Editing a minibinder against a cAMP-binding domain

The target is a Hyphomicrobiales cAMP-binding domain, from CRP or a regulatory subunit of cAMP-dependent protein kinases.

Target sequence: MQIADIVTRLGRTSFFNGLERDDLVRLAQIARVTTHPAEAVLFAQGDESDGLYAVATGIVRIFLTAEDGRELTIQLFEEGEMIGEIALIDGLPRSAGAATLTPTQMIFVPRQPFMSLLDSSPRLQRQIILSLCERLRQTNDQVNRAVFHDLRHRLLVLLRQLALIHGRIDRDQAVVELDLTQGTLAQMLGASREAVNKQIRALIKEGRLSIDGHHIIVHRSVKEG

Starting minibinder: MKFDFDDDGELSKEEFKEFLSELKDRLINYAKKIIREHRFGKAIVKKNPDNEELKEMFENFDKMFKKTKEKIFKIADEIDEEIAQ

Folding the sequences together gives this model.
């Protein structure tokens, strides 16, 4: 495995994503590539933490050992995932054992050279924190989108139920004949008035809802492939 | 995974339950990810106590992290209540 390939693989990991190429090259230069057959033990629970592993190819299992010697697999790691990144900083013993499940190639970053690099480079420290900030912003956006999509479904279900009770439903539409405010809908959905208003506007724009006076009309969806 | 109203505008109870379960799984994975990243960032700041810029950057990160984590847990609890119905 060439240095350029190590740079690429490290740059795809969650903790080193967004680092500048020069910093990734420095990290790759202290790394080692190791190759393991299937069922090879990488480390045992309680071992001194000597570095982190990134999976280049193959599958690694993380396990706990019971008093009777049985192994309980608690997680599988595959290409692009990292094992032991927290211990790289705090130096605490391995909290679990790790063994390969398949023939596996690993990128190993030794703890002492990494700590020396980090301690000597305020720029690297800054870039890692900035990368974490950007990733948190992306995660927050993903959560917000998921919440928006969930509220859409709950609103449509509620409106159809209201039409069954206080309106009419036919093949092409459900009509809610109650005089409902957006505030009342928000209370029933456990959401803010602003969030419900945004959903209603989006559904009207796409032709899924219309407002006729005080009645809300839910139009039948047509699936498009 | 996506859900849409591809039949007569109705989701079956089982389809909605599956949608909610998958949403919860995604949210839990988001939470695991940001908790790991927060611990990593905190450890870096702790090892470099004289770097005041780094402390300030992490304080801003920590604030956003707490809000996002609280949002995820709130939604996950609401999903559990909905599925239990």
């Amino acid at each position: 495995m060439q240095i350029a390939d190590i740079v690429t693989r490290l740059g795809r990991t969650s903790f080193f994503n967004g680092l500048e190429r020069d910093d990734l090259v420095r990290l790759a230069q202290i790394a080692r590539v190791t190759t393991h057959p299937a069922e090879a033990v990488l480390f045992a629970q309680g071992d001194e933490s000597d570095g982190l592993y990134a999976v280049a190819t193959g599958i690694v299992r993380i396990f706990l050992t019971a008093e009777d010697g049985r192994e309980l697999t608690i997680q599988l790691f595959e290409e692009g995932e990292m094992i032991g990144e927290i211990a790289l900083i705090d130096g605490l013993p391995r909290s679990a054992g790790a063994a390969t499940l398949t023939p596996t190639q690993m990128i190993f970053v030794p703890r002492q050279p990494f700590m020396s690099l980090l301690d000597s480079s305020p720029r690297l420290q800054r870039q890692i924190i900035l990368s974490l900030c950007e990733r948190l912003r992306q995660t927050n956006d993903q959560v917000n989108r998921a919440v928006f999509h969930d509220l859409r479904h709950r609103l449509l279900v509620l409106l159809r139920q209201l039409a069954l009770i206080h309106g009419r439903i036919d093949r092409d539409q459900a009509v809610v004949e109650l005089d409902l405010t957006q505030g009342t809908l928000a209370q029933m959905l456990g959401a803010s008035r602003e969030a419900v208003n945004k959903q209603i506007r989006a559904l009207i724009k796409e032709g899924r809802l219309s407002i006729d006076g005080h009645h809300i009309i839910v139009h039948r969806s047509v699936k498009e492939g | 995974m996506k859900f849409d109203f591809d039949d007569d505008g109705e989701l079956s109870k089982e389809e909605f339950k599956e949608f909610l379960s998958e949403l919860k799984d995604r949210l839990i994975n988001y939470a695991k990810k940001i908790i790991r990243e927060h611990r990593f960032g905190k450890a870096i700041v702790k090892k470099n106590p004289d770097n005041e810029e780094l402390k300030e950057m992490f304080e801003n990160f920590d604030k956003m992290f707490k809000k996002t984590k609280e949002k995820i847990f709130k939604i996950a609890d609401e999903i559990d209540e909905e599925i239990a119905q």

Every structure here, like every gain, loss or tie in affinity, is a computational estimate rather than a measurement.

Does I34E + A43L + M57Q reduce the binder's affinity for the target? Result: no, predicted affinity increases. The binder's E34 keeps isoleucine's contacts with target L136 and T139, and adds a hydrogen bond to T139 that a hydrocarbon side chain cannot make. Binder L43 leaves target I89, and Q57 lets go of target I129 and L130 but stays on R126. The hydrogen bond may help, though no edit is isolated. This mutant becomes the template, the design on which further edits are made.

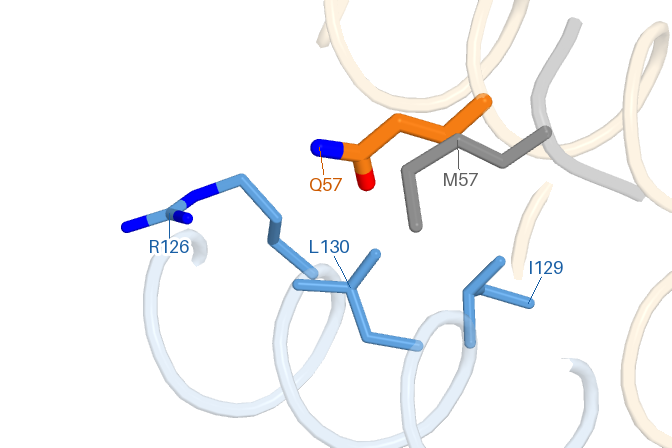
M57Q beside target R126, I129 and L130, with the old side chain gray, the new one orange and target residues blue. Here and below, any dashes link polar atoms that lie close in one sampled model; only those that persist from model to model count as bonds in the text.

Would the binder bind better or worse after L23F + K33G + F58P? Result: far worse, by prediction. Binder F23 adds contact with target V147, but G33 loses lysine's hydrogen bond to target T139. Glycine and proline both tend to destabilize helices, and here one lands in each binder helix, a plausible cause. The template stays.

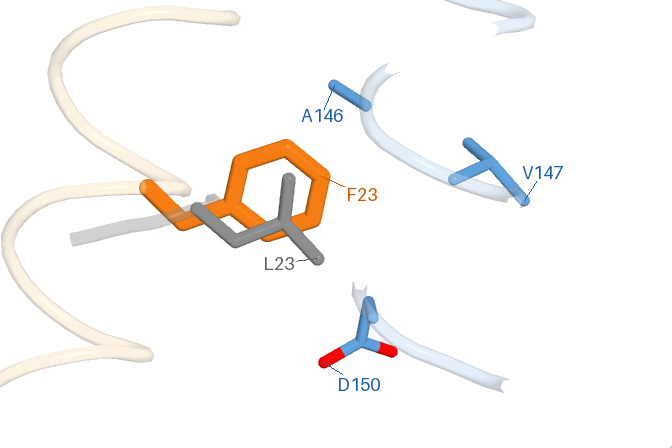
L23F beside target A146, V147 and D150.

Does D8N + Q57L favour binding or disfavour it? Result: neither, the prediction suggests. Binder residue 8, in a loop, only grazes the target either way. Leucine at 57 recovers the hydrophobic contacts with target I129 and L130, while binder N48 and N51 lose contacts with target Q125. With no net gain, neither edit is kept.

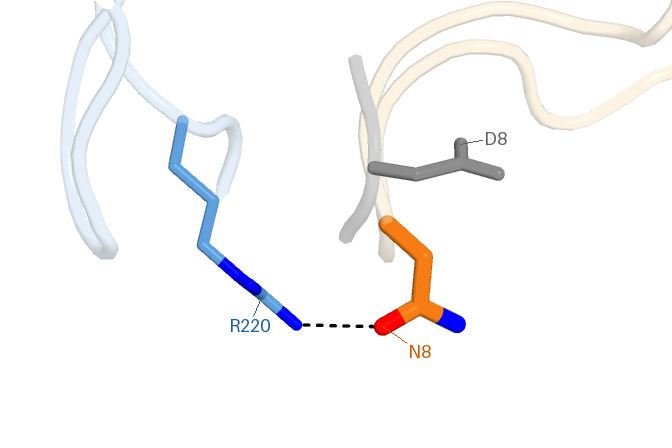
D8N near target R220, with the old binder overlaid on the new pose.

Is N48Y + F61Y positive, negative or null for affinity? Result: most likely positive, as modelled. In the loop between the binder's helices, asparagine gives way to a tyrosine that lies against target L118, D119 and Q125 and hydrogen bonds to D119's side chain and backbone. Binder Y61 keeps phenylalanine's partners, target L132, C133 and L136. That points to Y48, but the edits come together and the pose shifts, so the credit is uncertain. This mutant is the new template.

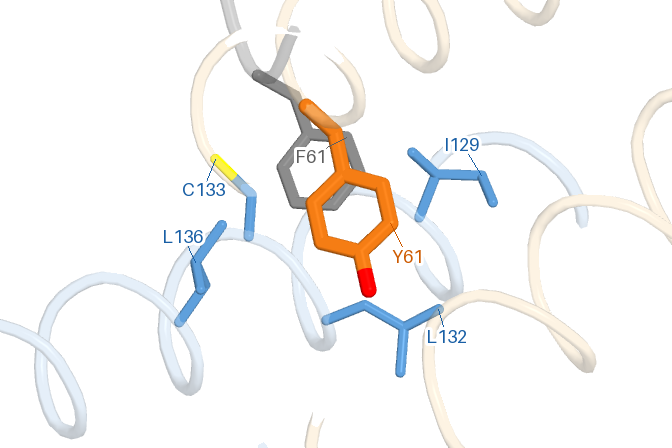
F61Y among target I129, L132, C133 and L136.

Does F16Y + I44L + T68Q reduce affinity? Result: no, computed affinity seems steady. Binder Y16 trades contact with target H153 and R154 for a hydrogen bond to D150. Leucine at 44 leaves target I89, keeps I128 and reaches L118, Q125 and I129, while glutamine at 68 moves from target L136 to N140. These exchanges may cancel out, and the template is unchanged.

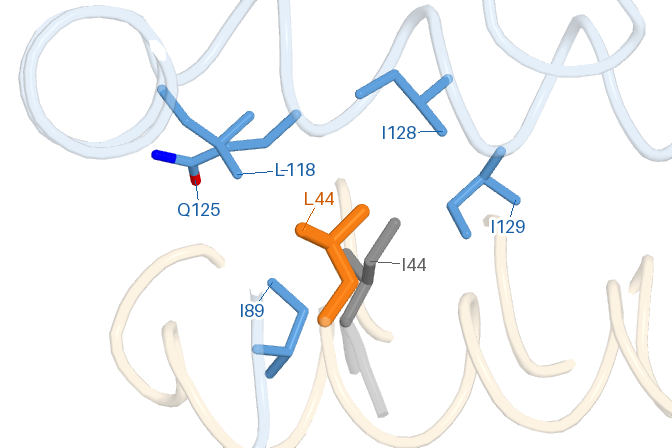
I44L among target I89, L118, Q125, I128 and I129.

Would binding be better or worse after L20F + L54Y? Result: it is predicted to be much worse. The mutant cannot be placed reliably on the target, so its contacts are unknown. In the template, binder L54 nestles against target Q125, R126 and I129, while L20 only brushes target D150. Larger rings may crowd the interface or the binder's own fold. Both edits are dropped.

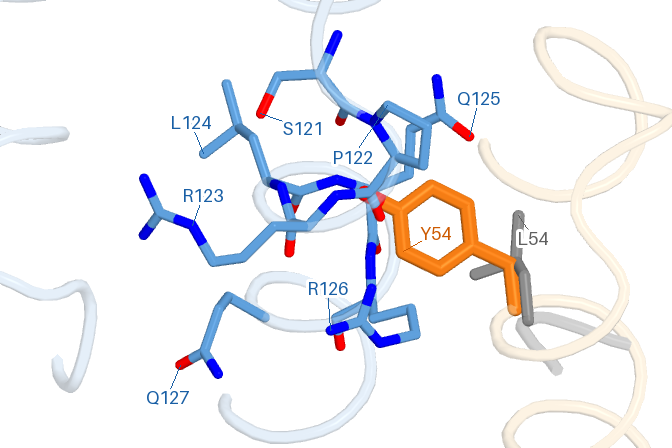
L54Y overlaid on the template's pose, near target P122, Q125 and R126.

Does Y48L + Q57F + T68S favour binding or disfavour it? Result: it strongly disfavours predicted binding. Again no trustworthy pose emerges. Leucine at 48 cannot make tyrosine's hydrogen bonds to target D119, which is one possible cause. Placing a bulky ring where binder Q57 meets target R126 and L130 is another, and serine at 68 offers target L136 less surface. The template stands.

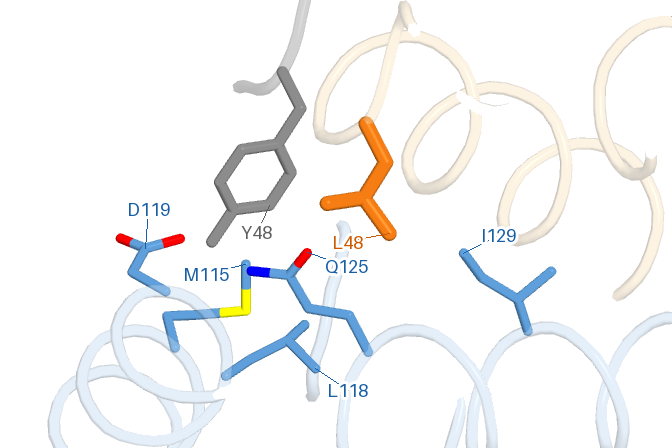
Y48L with target M115, L118, D119, Q125 and I129.

How does F5E + F16Y rate for affinity: positive, negative or null? Result: most likely null, by computation. Glutamate at 5 gives up the ring's contacts with target R160, I169, A174 and V218. Binder Y16 stays on target H153 and R154 and adds a hydrogen bond to D150. Either that compensates, or binder F5 contributes less than its contacts suggest. Neither edit goes forward.

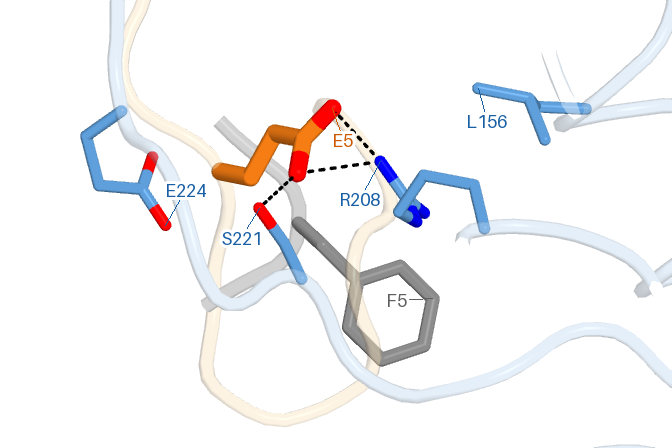
F5E with target L156, R208, S221 and E224, the old binder overlaid on the new pose.

Does E34I + E37D weaken binding? Result: no, predicted affinity holds about level. Restoring isoleucine at 34 removes the hydrogen bond to target T139 but preserves contact with it and L136. The shorter binder D37 still forms a salt bridge with target R135. This casts doubt on that hydrogen bond as the source of the first mutant's gain. The template keeps both glutamates.

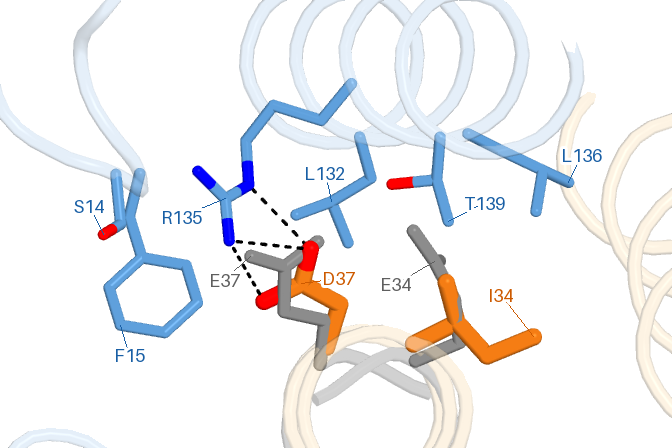
E34I + E37D near target F15, L132, R135, L136 and T139.

Would the binder do better or worse after R36S + E37D + K47R? Result: neither, binding is expected to be similar. Serine at 36 replaces a salt bridge to target E85 with a hydrogen bond and loses target F77 and M82. Binder D37 now lacks its bridge to target R135 and sits near the like-charged E85. Binder R47 gains a salt bridge to target D119, perhaps offsetting these costs. The edits are set aside.

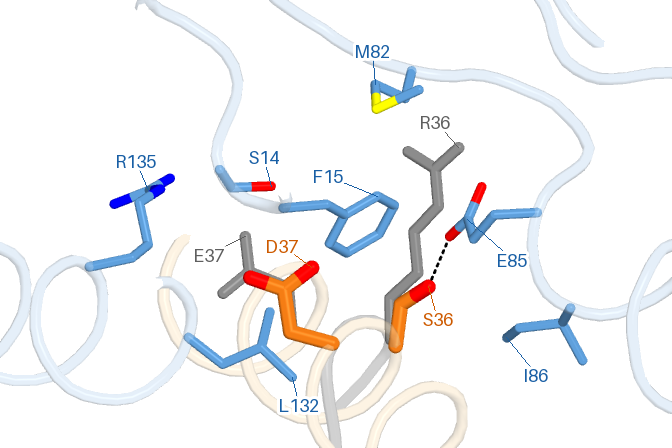
R36S + E37D near target F15, M82, E85, L132 and R135.

Does T68Q + D77A favour binding or disfavour it? Result: neither, as modelled. The longer binder Q68 spans target L136 and N140, where threonine reaches only L136. Binder residue 77 has no lasting target contact in either form. The extra reach brings no evident benefit, so the template remains.

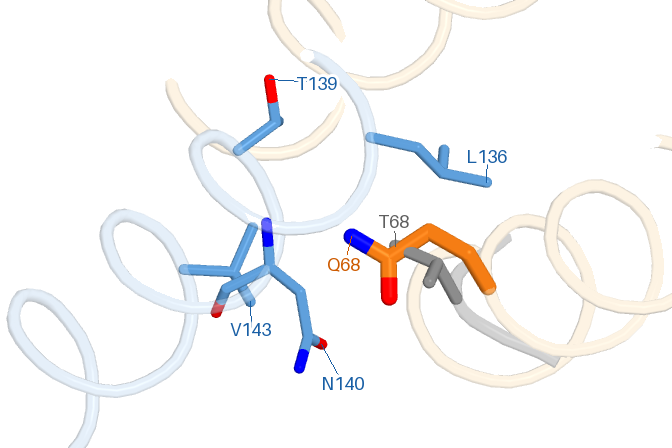
T68Q beside target L136, T139, N140 and V143.

Is L23A + E37Q + F58R positive, negative or null for affinity? Result: strongly negative, in the prediction. Binder A23 no longer reaches target D150, and neutral Q37 stays on target L132 but loses the salt bridge to R135. Arginine at 58 hardly meets target I129, a hydrophobic partner better suited to phenylalanine. Any of these losses could matter, and the mutant is discarded.

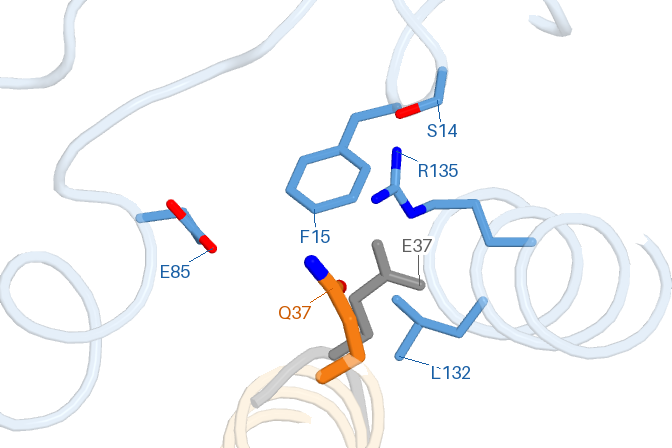
E37Q near target F15, E85, L132 and R135.

Does Y30L + Q57A + I75E reduce affinity? Result: no, modelled affinity seems steady. Binder L30 keeps target T139 and Q142 but loses V143, and alanine at 57 swaps target R126 and L130 for I129. Binder E75 still meets target V147, though it brings negative charge near D150. These positions appear fairly tolerant, but nothing is carried forward.

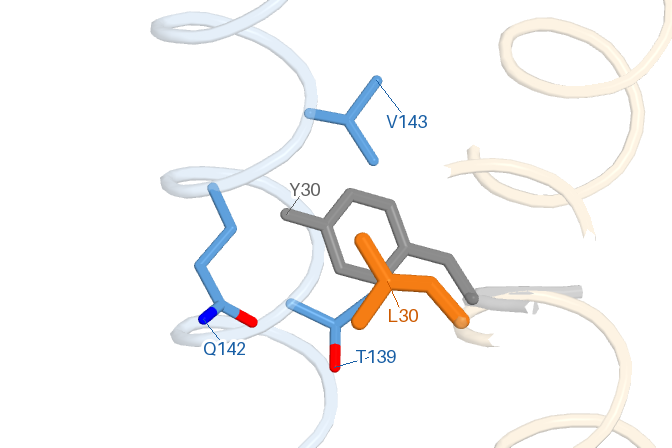
Y30L beside target T139, Q142 and V143.

Would binding be better or worse after F3D + G41A? Result: neither, it is predicted to be similar. Binder residue 3 goes from no stable contact to a glancing one with target R171. Alanine at 41, like glycine, only skims target I129 and L132. Neither edit builds much interface, and the template is retained.

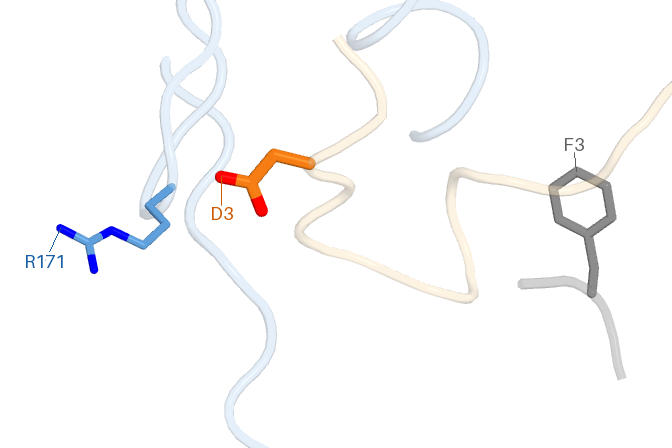
F3D near target R171, with the old binder overlaid on the new pose.

Does D4K + Y30A + E37D favour binding or disfavour it? Result: neither, it seems from the prediction. Binder residue 4 stays clear of the target with either charge, and D37 retains the salt bridge to target R135. Alanine at 30 sheds nearly all of tyrosine's contact with target T139, Q142 and V143, suggesting that this ring is dispensable. The template is unchanged.

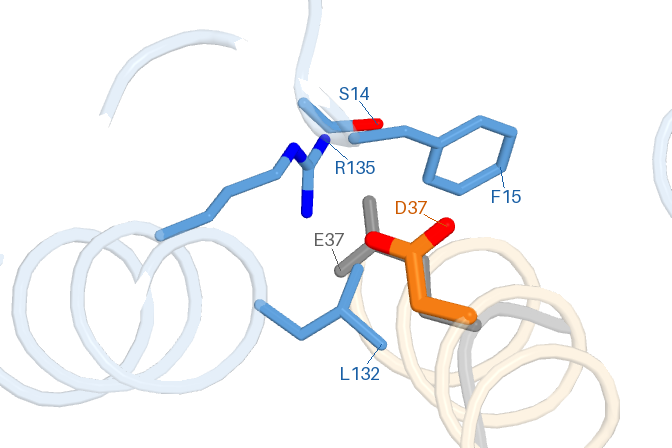
E37D near target S14, F15, L132 and R135.

How does F5Y + Y48K rate for affinity: positive, negative or null? Result: most likely negative, as computed. Binder K48 still touches target D119 and Q125, but loses L118 and the hydrogen bonds to D119. Binder Y5 leaves the patch around target I169. Since the mutant with F5E loses that patch without a clear penalty, Y48K is the likelier cause. Neither edit is kept.

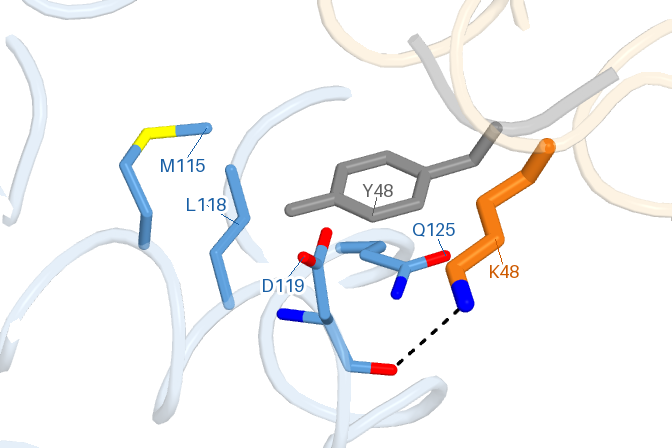
Y48K beside target M115, L118, D119 and Q125.

Does E34Q + R39I reduce affinity? Result: no, it is expected to stay about the same. Binder Q34 preserves contact with target L136 and the hydrogen bond to T139, and isoleucine at 39 rests against target I86 as arginine does. Neither contact appears to need a charge. The template stays.

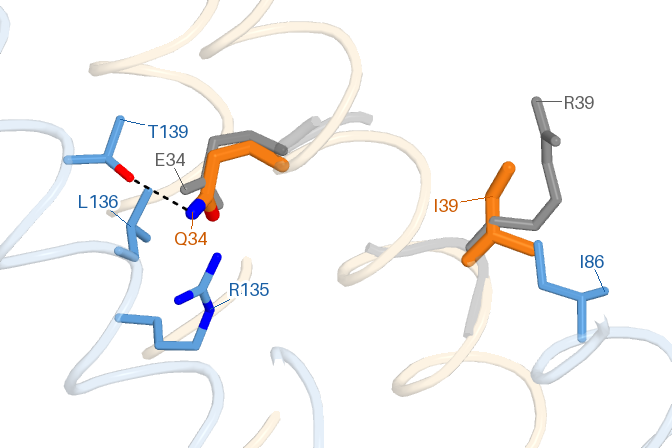
E34Q + R39I near target I86, R135, L136 and T139.

Would the binder bind better or worse after D8N + L54I + I72L? Result: neither, predicted binding is similar. Binder I54 keeps target Q125, R126 and I129, binder L72 keeps target V143, and asparagine at 8 is peripheral. Exchanging leucine and isoleucine preserves size and hydrophobicity, which probably explains the tie. These edits are not adopted.

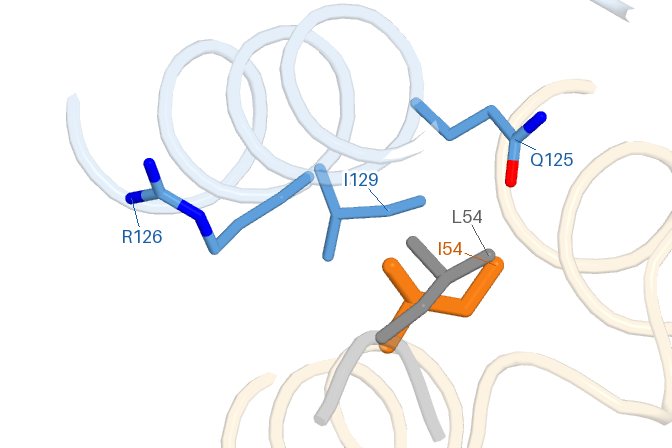
L54I beside target Q125, R126 and I129.

The best design overall is the starting binder with I34E + A43L + N48Y + M57Q + F61Y. It is predicted to bind better than the start, with a confidently modelled interface.

Final sequence: MKFDFDDDGELSKEEFKEFLSELKDRLINYAKKEIREHRFGKLIVKKYPDNEELKEQFENYDKMFKKTKEKIFKIADEIDEEIAQ

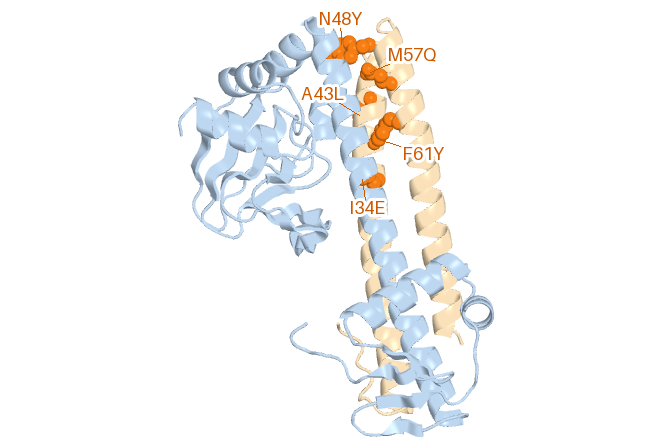
The final complex, with the target pale blue, the binder pale orange and side chains that differ from the start as orange spheres.

What does this target want? The predictions favour a hydrophobic binder face along the target helix running from Q125 to V147. Binder F40 and I44 cover target I89 and I128, binder L54 and F58 meet target I129, and binder Y61 and M64 cover target C133 and L136. Farther along, binder L27 and I72 meet target V143, and binder F19 and L23 lie against target D150. Several of these binder positions are never edited, so their role rests on modelled contacts alone.

Around that face, the predictions favour tyrosine at binder position 48, offering a ring to target L118 and hydrogen bonding to D119. They also lean towards an acid at binder position 37, glutamate or aspartate, opposite target R135. Binder position 34 accepts glutamate, glutamine or isoleucine, position 57 accepts glutamine, leucine or alanine, and positions 5 and 30 can lose their rings with little net effect.

The changes to avoid are those seen in mutants predicted to bind worse, bearing in mind that none is tested alone. The main suspects in the binder are leucine or lysine replacing Y48, loss of the charge at 37, substitution of L23 or F58, large rings at 20, 54 or 57, and glycine or proline introduced into a helix.